Researcher: A phenylalanine on a short helix sits at the centre of this site. The target is a serine kinase from Clostridium, possibly just one domain of it, and the binder is an antibody Fv.

Target: MIKRKIKSMTTKDVQKFNRLCCNYPGNIDLAQERYLVDAKSIMGIFCLDMEKPIYIQTEDNKNFETYFKEFIEEER

Starting binder: VH: QVQLVQSGAEVKKPGASVKVSCKASGYTGTRNLNSWVRQAPGQGIEWMGWIFEPFGFINYAQKVQGRVTMTTDRSTSTAYMDLRSLRSDDTAVYYCARHNIKTPSDPSSEEDEYVWGQGTTVTVSS VL: DVVMTQSPLSLPVTLGQPASISCRSSQSLGPSDWSAYLNWFQQRPGQSPRRLIYKVSNRSSGVPDRFSGSGSGTDFTLKISRVEAEDVGFYYCMQMYQLPSTFGGGTKVEIK

Here is the predicted structure of the unmutated complex.
Amino acid sequence: MIKRKIKSMTTKDVQKFNRLCCNYPGNIDLAQERYLVDAKSIMGIFCLDMEKPIYIQTEDNKNFETYFKEFIEEER
Amino acid sequence: QVQLVQSGAEVKKPGASVKVSCKASGYTGTRNLNSWVRQAPGQGIEWMGWIFEPFGFINYAQKVQGRVTMTTDRSTSTAYMDLRSLRSDDTAVYYCARHNIKTPSDPSSEEDEYVWGQGTTVTVSS
Amino acid sequence: DVVMTQSPLSLPVTLGQPASISCRSSQSLGPSDWSAYLNWFQQRPGQSPRRLIYKVSNRSSGVPDRFSGSGSGTDFTLKISRVEAEDVGFYYCMQMYQLPSTFGGGTKVEIK
């Protein structure tokens, strides 16, 4: 299970991000506090508060980091 | 309770523009998705586009892309739809809809509101 | 675009009898363990639409409990357990899962 914090996004970033999620192989979710929403759903994205931390969550995939590189917040 | 009141009927010639207004009264929250649809005579409902106020996120249906502009004025609780280069197949009743979308962190809300305006007839004829 | 197909297109019903309207999407509206953003609207003759059901199965405020929704994936159903005279009109499903948001073609419910 992968769970990574995503960067703050502009309006254009949100649209690009949603398109990436729609094209991603397999189920992919966004988590915020106790809620989990389908990352492929535009309504799911509208339900999120962009001023609070958002995590992207999916099953293990070697290509995940490269695929979402632009949107993942770096943490060490 | 939210009510949406739209501007009055319009008769236009091909090539003209029309701007339909949609004013909300009552409680109007801040996370509004303002949608526009239309219904040609004897036809079903066709989505035209929406604007999500929190981000200014705008999407238009491909069929009207380039000819439509949707805006909101939060100070007057009014949404606008401006359709340009009108054609006879733009003849329809135009509806606005308002959907107040809750976040997980908003404990004050139980149900998202989804309300429609009364409709605005736009007739395009030579 | 996600195509929403309703059936039947016309549904004559006897008062007090059940009615069932099907809505099928051209692609999944999400995993089966999620509530899809699938709405049902009612448009009575000469009126603007009103929302009956949101997120597949949740009744909007003020909607009688004879209306229920169900389904997942690509197949969705609106049921009226006992049709009343005021239920005459058109019914539309709408998906808000992907852009552009799309409506079904509509189902006319009428009393025979």

Modeller: That is the target's Phe46, on a hydrophobic patch with Ile42, Met43 and Cys47. All structures and outcomes here are computed, not measured. Numbering runs sequentially along each chain. Residues marked heavy or light are the binder's, and the rest are the target's.

Researcher: The first trial pairs heavy F57L with light Y97L. Heavy Phe57, in CDR-H2, rests on Gln15, Ile42 and Phe46. Light Tyr97, in CDR-L3, hydrogen-bonds to Asp38, lies along Lys40 and Ser41, and makes a backbone bond with Ile42. What would you expect?

Modeller: Expect weaker binding, likely. No reliable pose emerges. Leucine may cover these surfaces less well than a ring, but either mutation could be responsible. The starting design remains the incumbent, our best so far.

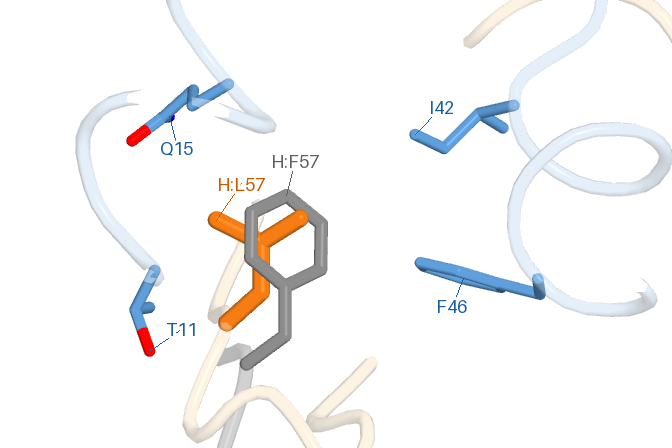
Heavy F57L near the target's Gln15, Ile42 and Phe46, with the old side chain gray, the new one orange and target residues blue. Only one of the repeated predictions is pictured each time, with dashes for its possible hydrogen bonds; only those that persist from model to model count as bonds in the text.

Researcher: Light Tyr37, in CDR-L1, sits against Met43. Does light Y37W favour binding or disfavour it?

Modeller: The prediction favours it, and it becomes the incumbent. Tryptophan keeps Met43 and also reaches Cys47, so its larger ring probably buries more of these sulfur-bearing side chains.

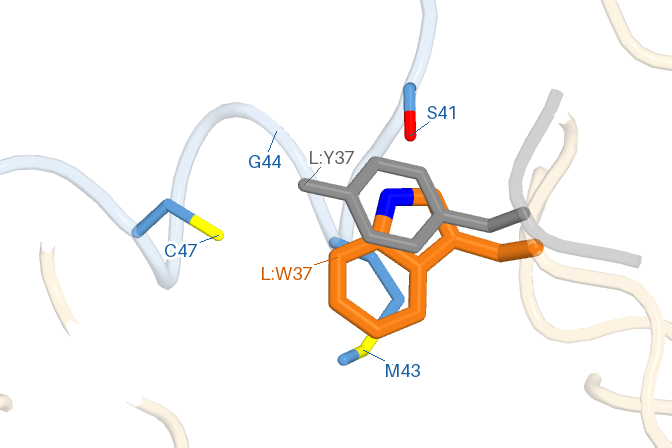
Light Y37W with Met43 and Cys47.

Researcher: Take heavy S105N with light W34Q, Y97F and L99A. Heavy Ser105, in CDR-H3, touches Tyr35. Light Trp34 covers Leu36, Val37 and Asp38, light Tyr97 bonds to Asp38, and light Leu99 meets Ile42. Better, worse or tie?

Modeller: A predicted tie, so the incumbent stays. Heavy Asn105 gains a hydrogen bond to Glu33, while light Gln34 and Ala99 only graze the target. Light Phe97 loses the Asp38 bond but keeps its packing and adds a backbone bond to Ser41, suggesting the ring matters more than the hydroxyl.

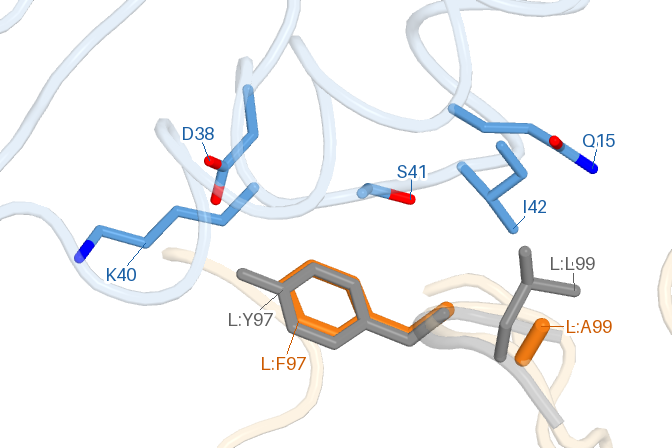
Light Y97F and L99A beside Asp38, Lys40, Ser41 and Ile42.

Researcher: Heavy Leu33, in CDR-H1, leans on Phe46, and light Gly30 brushes Asp38. Does heavy L33P with light G30F gain or lose affinity?

Modeller: It is predicted to lose a great deal, with no dependable pose. Proline could distort the loop beside Phe46, or the new ring could crowd CDR-L1.

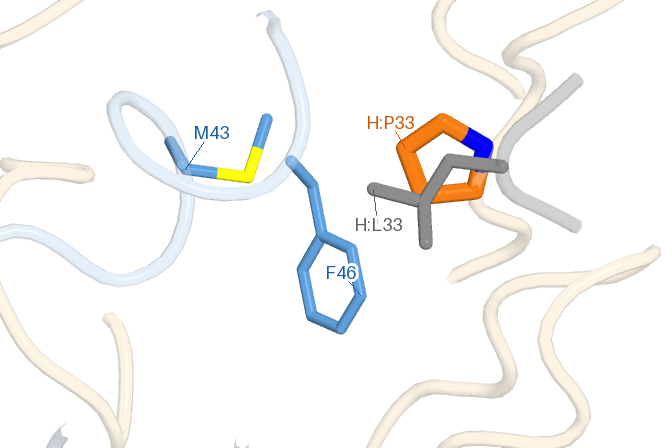
Heavy L33P near Met43 and Phe46.

Researcher: What would you expect from heavy L33V, K102R and S105K with light Y97L? The old residues respectively contact Phe46, skim Cys47, touch Tyr35 and bond to Asp38.

Modeller: Expect much weaker binding. The model cannot place this variant convincingly. Shortening heavy Leu33 and removing the light Tyr97 ring are both plausible causes.

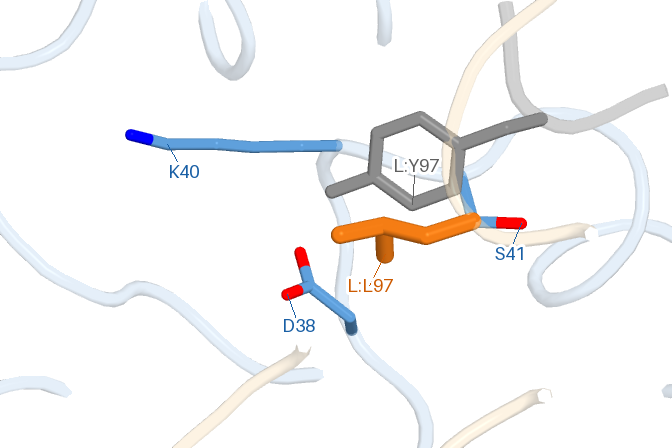
Light Y97L with Asp38, Lys40 and Ser41.

Researcher: Heavy Phe57 lies on Gln15, Ile42 and Phe46, and heavy Lys102 skims Cys47. Light Pro31 grazes Asn27 and Asp38, and light Leu99 meets Ile42. Do heavy F57I and K102Y with light P31F and L99M favour binding?

Modeller: They disfavour it in the model. Heavy Ile57 picks up Val14 but lets go of Ile42, perhaps lacking the ring's span. Light Met99 keeps Ile42, and the new aromatics scarcely reach the target.

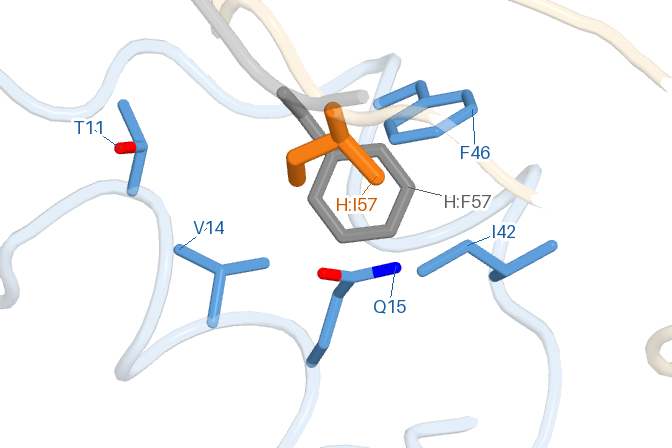
Heavy F57I among Val14, Gln15, Ile42 and Phe46.

Researcher: In CDR-H3, heavy Pro104 contacts Tyr35 and Cys47, with its backbone bonded to Tyr35, and heavy Ser105 also touches Tyr35. How would you tag heavy P104V with S105T?

Modeller: Better, by prediction, and both carry forward. Heavy Val104 stays on Tyr35 and now bonds backbone to backbone with Cys47, plausibly because valine has the amide hydrogen proline lacks. Heavy Thr105 spreads across Gln32, Glu33 and Tyr35, though light Trp34 slips off Asp38. The two mutations share the credit.

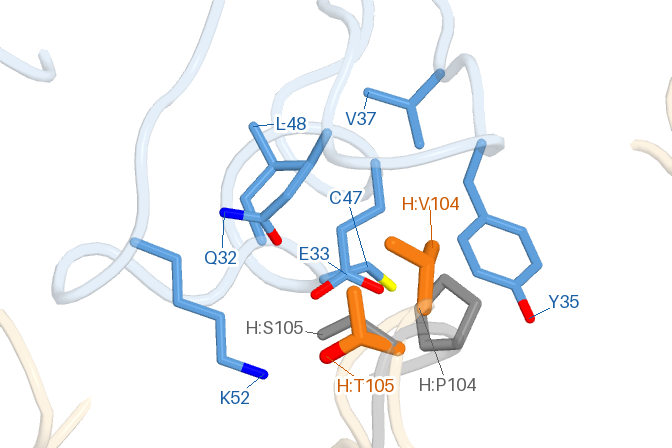
Heavy P104V and S105T with Gln32, Glu33, Tyr35 and Cys47.

Researcher: Now heavy F52Y and F55L with light P31Q and W34G. In CDR-H2, heavy Phe52 contacts Phe46, while heavy Phe55 covers Phe46 and Met50 and bonds to Thr11 through its backbone. Light Pro31 brushes Asp38, and light Trp34 covers Leu36 and Val37. Is affinity gained or lost?

Modeller: Neither, as modelled, so the incumbent holds. Heavy Tyr52 bonds to the Phe46 backbone, and light Gln31 to Asp29, Asp38 and the Ile28 backbone. Heavy Leu55 gives up Met50, and light Gly34 has no lasting contact. New polar bonds may offset lost packing.

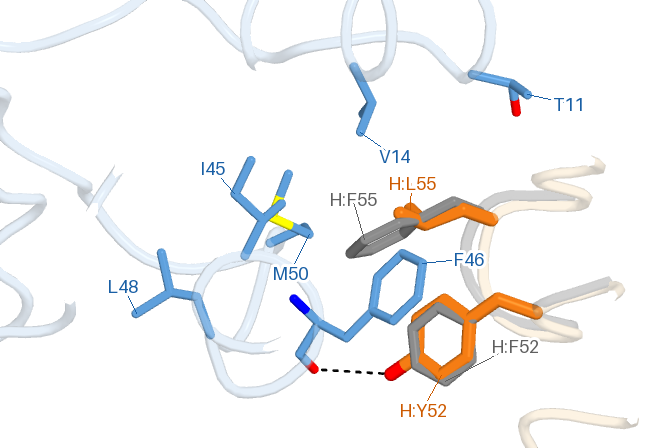
Heavy F55L and F52Y near Thr11, Phe46 and Met50.

Researcher: What would you expect from heavy F52Y alone, replacing that ring on Phe46?

Modeller: Expect weaker binding, likely. Heavy Tyr52 still touches Phe46 but makes no hydrogen bond to it. Heavy Leu33 loses Phe46, although heavy Arg31 gains a bond to the Leu48 backbone. The hydroxyl may need a suitable neighbourhood to find its partner.

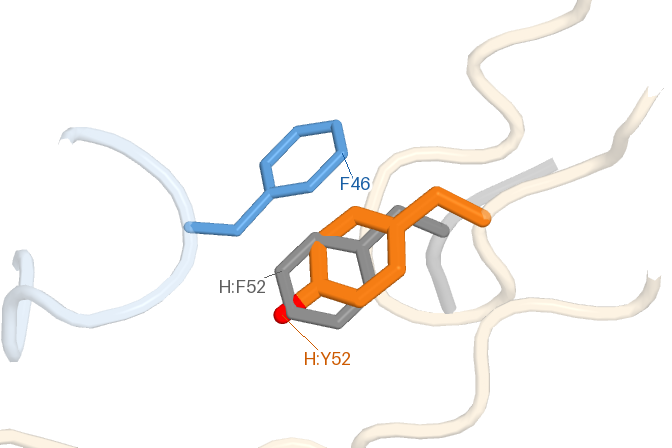
Heavy F52Y beside Phe46.

Researcher: Do heavy L33N, I58F, V104I and T105P favour binding? Heavy Leu33 contacts Phe46, heavy Ile58 grazes Gln15, heavy Val104 holds Tyr35 and Cys47, and heavy Thr105 spans Gln32, Glu33 and Tyr35.

Modeller: They are predicted to disfavour it strongly, and no trustworthy pose results. A polar amide probably suits Phe46 poorly, and proline could also bend CDR-H3.

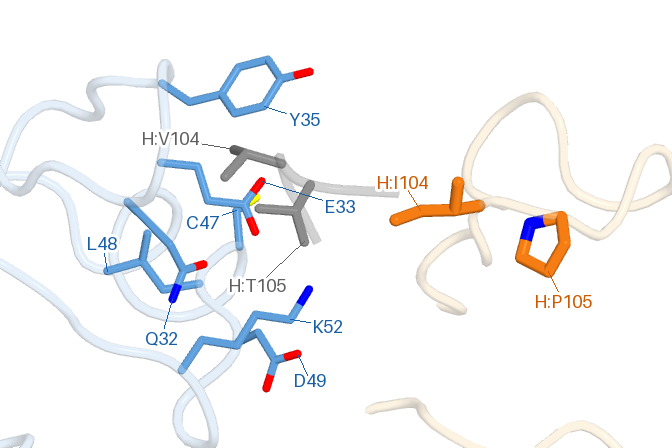
Heavy V104I and T105P, laid onto the earlier design's pose, near Glu33, Tyr35 and Cys47.

Researcher: Light Ala36, in CDR-L1, has no stable target contact. Is light A36T better, worse or a tie?

Modeller: A computed tie, and it is not kept. Threonine doesn't reach the target either, and light Trp34 leaves Leu36 without evident cost.

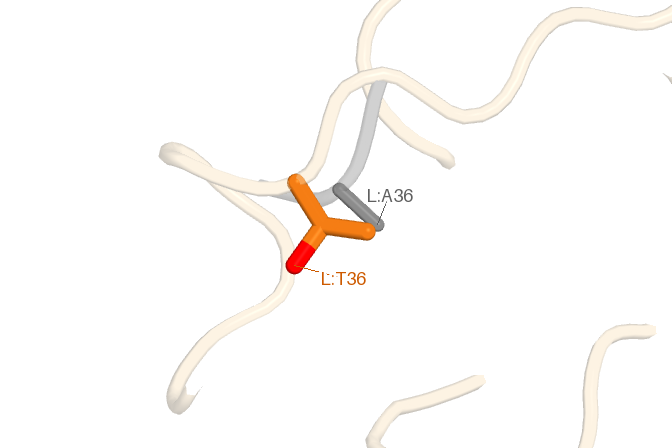
Light A36T, with no target residue close enough to draw.

Researcher: Consider heavy G56D and S108N with light P31K and S35N. Heavy Gly56 skims Thr11, light Pro31 skims Asp38, and neither serine engages the target. Gain or loss?

Modeller: A predicted gain, giving a new incumbent. Light Lys31 forms a salt bridge with Asp29 and a hydrogen bond to Asn27. Heavy Asp56 bonds to Thr11 through its backbone, and both asparagines stay clear. The charge pairing is a plausible contributor, but this trial doesn't isolate it.

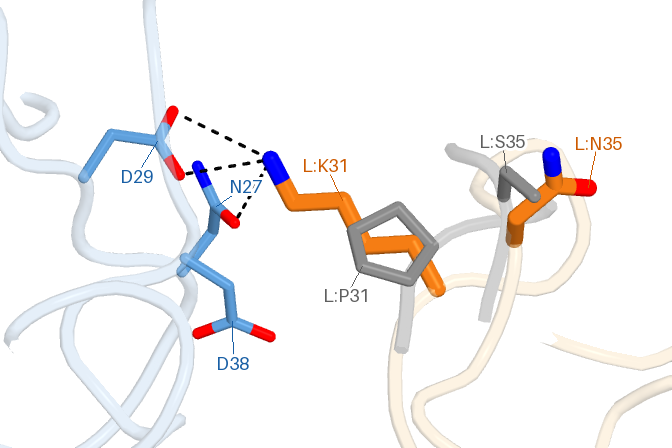
Light P31K and S35N near Asn27, Asp29 and Asp38.

Researcher: What would you expect from heavy F55Y and F57H with light M96L and Y97N? Heavy Phe55 now covers Val14, Ile45, Phe46 and Met50, and heavy Phe57 covers Val14, Gln15, Ile42 and Phe46. Light Met96 meets Met43, and light Tyr97 holds Asp38.

Modeller: Expect far weaker binding. The pose moves, taking heavy Leu33 and Trp50 off Phe46. Heavy Tyr55 lands on Cys47, Leu48 and Asp49, and heavy His57 retains only Phe46. Light Leu96 keeps Met43, but light Asn97 abandons Asp38. The new hydrogen bonds to target backbone apparently cannot replace the hydrophobic fit.

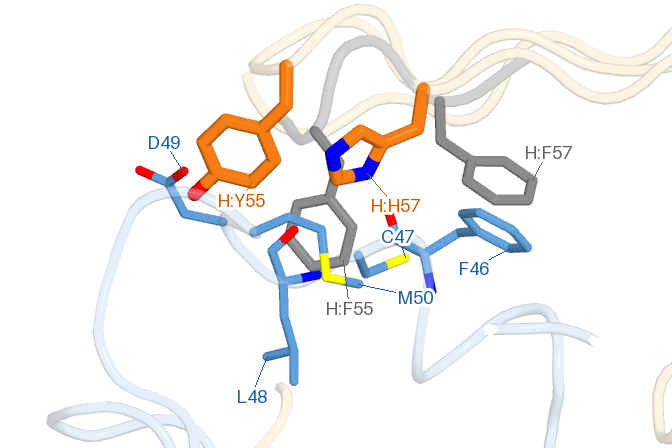
Heavy F55Y and F57H near Phe46, Cys47, Leu48 and Asp49, with the old binder laid onto the new pose.

Researcher: Do heavy F57L, I58Y and I101S with light Y97K favour binding? Heavy Phe57 and light Tyr97 sit as before, heavy Ile58 brushes Thr11 and Gln15, and heavy Ile101 nestles among Met43, Phe46 and Cys47.

Modeller: The prediction strongly disfavours them and yields no credible pose. Losing both rings and putting serine against the hydrophobic patch probably strips away too much packing.

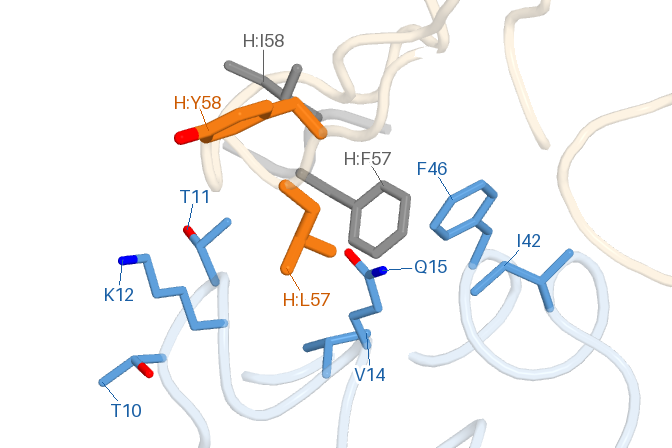
Heavy F57L and I58Y, laid onto the earlier design's pose, near Thr11, Gln15, Ile42 and Phe46.

Researcher: Heavy Leu33 contacts Phe46, and light Gln98 touches Cys22. How would you tag heavy L33D with light Q98W?

Modeller: Far worse, as predicted. Heavy Asp33 makes no steady contact, light Trp98 turns to Lys40 and Ser41, and heavy Trp50 and Phe55 rearrange. A charge is probably unwelcome beside Phe46. Every replacement of heavy Leu33 so far fares badly, though always alongside other mutations.

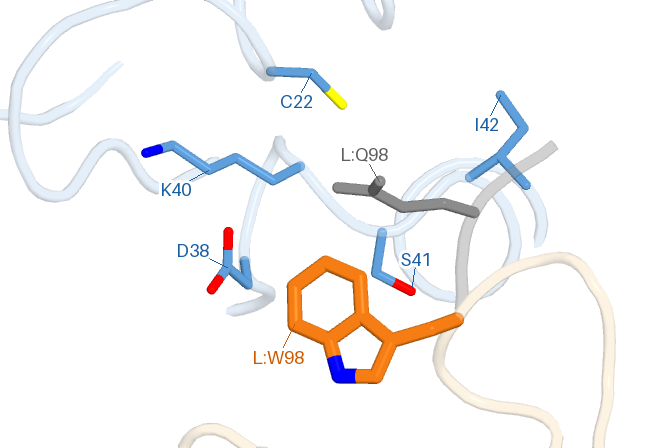
Light Q98W among Cys22, Lys40 and Ser41.

Researcher: Take heavy F55L and V104I with light K31E and W34N. Heavy Phe55 covers Val14, Ile45, Phe46 and Met50, and heavy Val104 holds Tyr35 and Cys47. Light Lys31 pairs with Asp29, and light Trp34 lies over Leu36, Val37 and Asp38. Gain or loss?

Modeller: Neither, in the model, so nothing is adopted. The heavy replacements keep most contacts, but light Glu31 loses the salt bridge and light Asn34 disengages. The contacts don't explain the tie, which cautions against crediting that bridge too much.

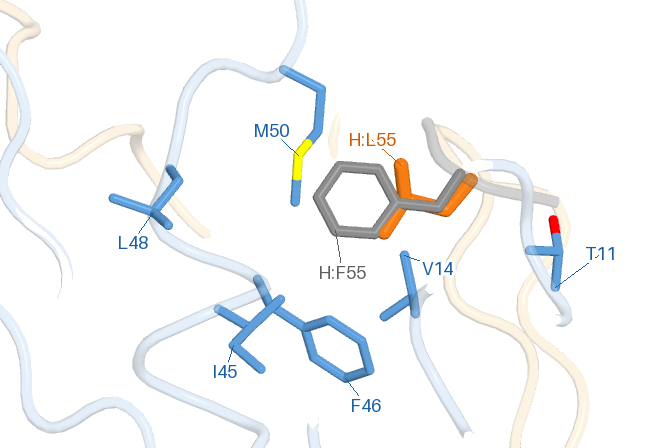
Heavy F55L near Val14, Ile45, Phe46 and Met50.

Researcher: Heavy Asn32, in CDR-H1, makes no lasting target contact. What would you expect from heavy N32V?

Modeller: Expect roughly unchanged binding, presumably because valine stays off the target too. The incumbent stands.

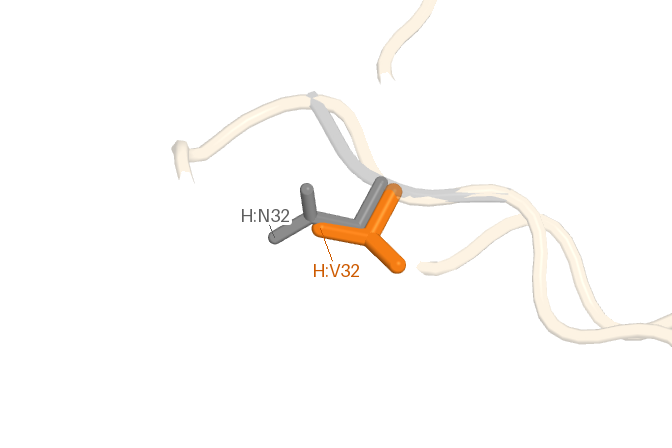
Heavy N32V, with no target residue near enough to show.

Researcher: Do heavy F52Y, F55L and K102P with light S101V favour binding? Heavy Phe52 contacts Phe46, heavy Phe55 spans Val14 to Met50 as before, heavy Lys102 skims Cys47, and light Ser101 is off the target.

Modeller: The prediction favours them, and all carry forward. Heavy Tyr52 bonds to the Phe46 backbone, while heavy Leu55 keeps only its backbone bond to Thr11. Heavy Pro102 and light Val101 add no real contact. Heavy Trp50 gains Met43, though light Tyr97 loses its Ile42 bond. The tyrosine's bond appears only alongside heavy Leu55, so the smaller neighbour may make room for it.

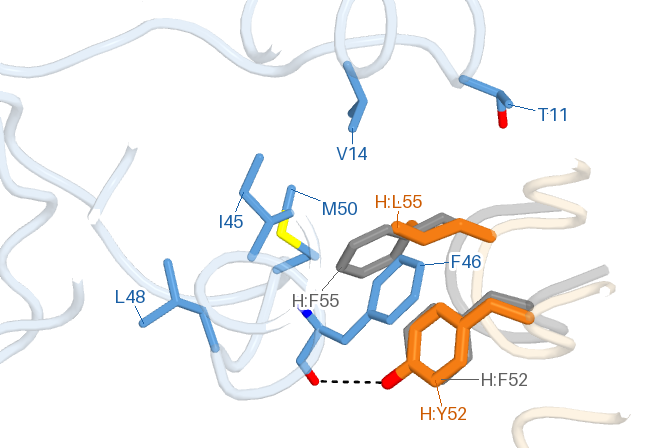
Heavy F55L and F52Y with Thr11, Val14, Phe46 and Met50.

Researcher: Which design is best overall?

Modeller: That one, with a confidently modelled interface and far stronger predicted binding than the start.

Final binder: VH: QVQLVQSGAEVKKPGASVKVSCKASGYTGTRNLNSWVRQAPGQGIEWMGWIYEPLDFINYAQKVQGRVTMTTDRSTSTAYMDLRSLRSDDTAVYYCARHNIPTVTDPNSEEDEYVWGQGTTVTVSS VL: DVVMTQSPLSLPVTLGQPASISCRSSQSLGKSDWNAWLNWFQQRPGQSPRRLIYKVSNRSSGVPDRFSGSGSGTDFTLKISRVEAEDVGFYYCMQMYQLPVTFGGGTKVEIK

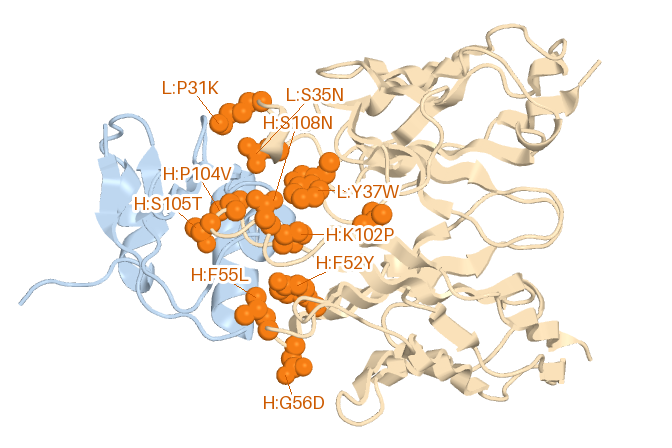
The whole final complex, with the target pale blue, the binder pale orange and side chains that differ from the start as orange spheres.

Researcher: What does this target want from a binder?

Modeller: The predictions favour a hydrophobic enclosure for Ile42, Met43, Phe46 and Cys47: leucine at heavy 33, isoleucine at heavy 101, and aromatics at heavy 50, 52 and 57 and light 37, where tryptophan beats tyrosine. They also favour a ring at light 97, along Asp38 and Ser41.

Around that core, they favour valine and threonine at heavy 104 and 105, bonding to the Cys47 backbone and covering Tyr35. Lysine at light 31 suits Asp29 but seems optional, as does tryptophan at light 34. Avoid tyrosine at heavy 52 without accompanying changes such as leucine at heavy 55. Above all, the predictions weigh against variants that shrink the core side chains, make them polar, or remove the rings at heavy 57 and light 97.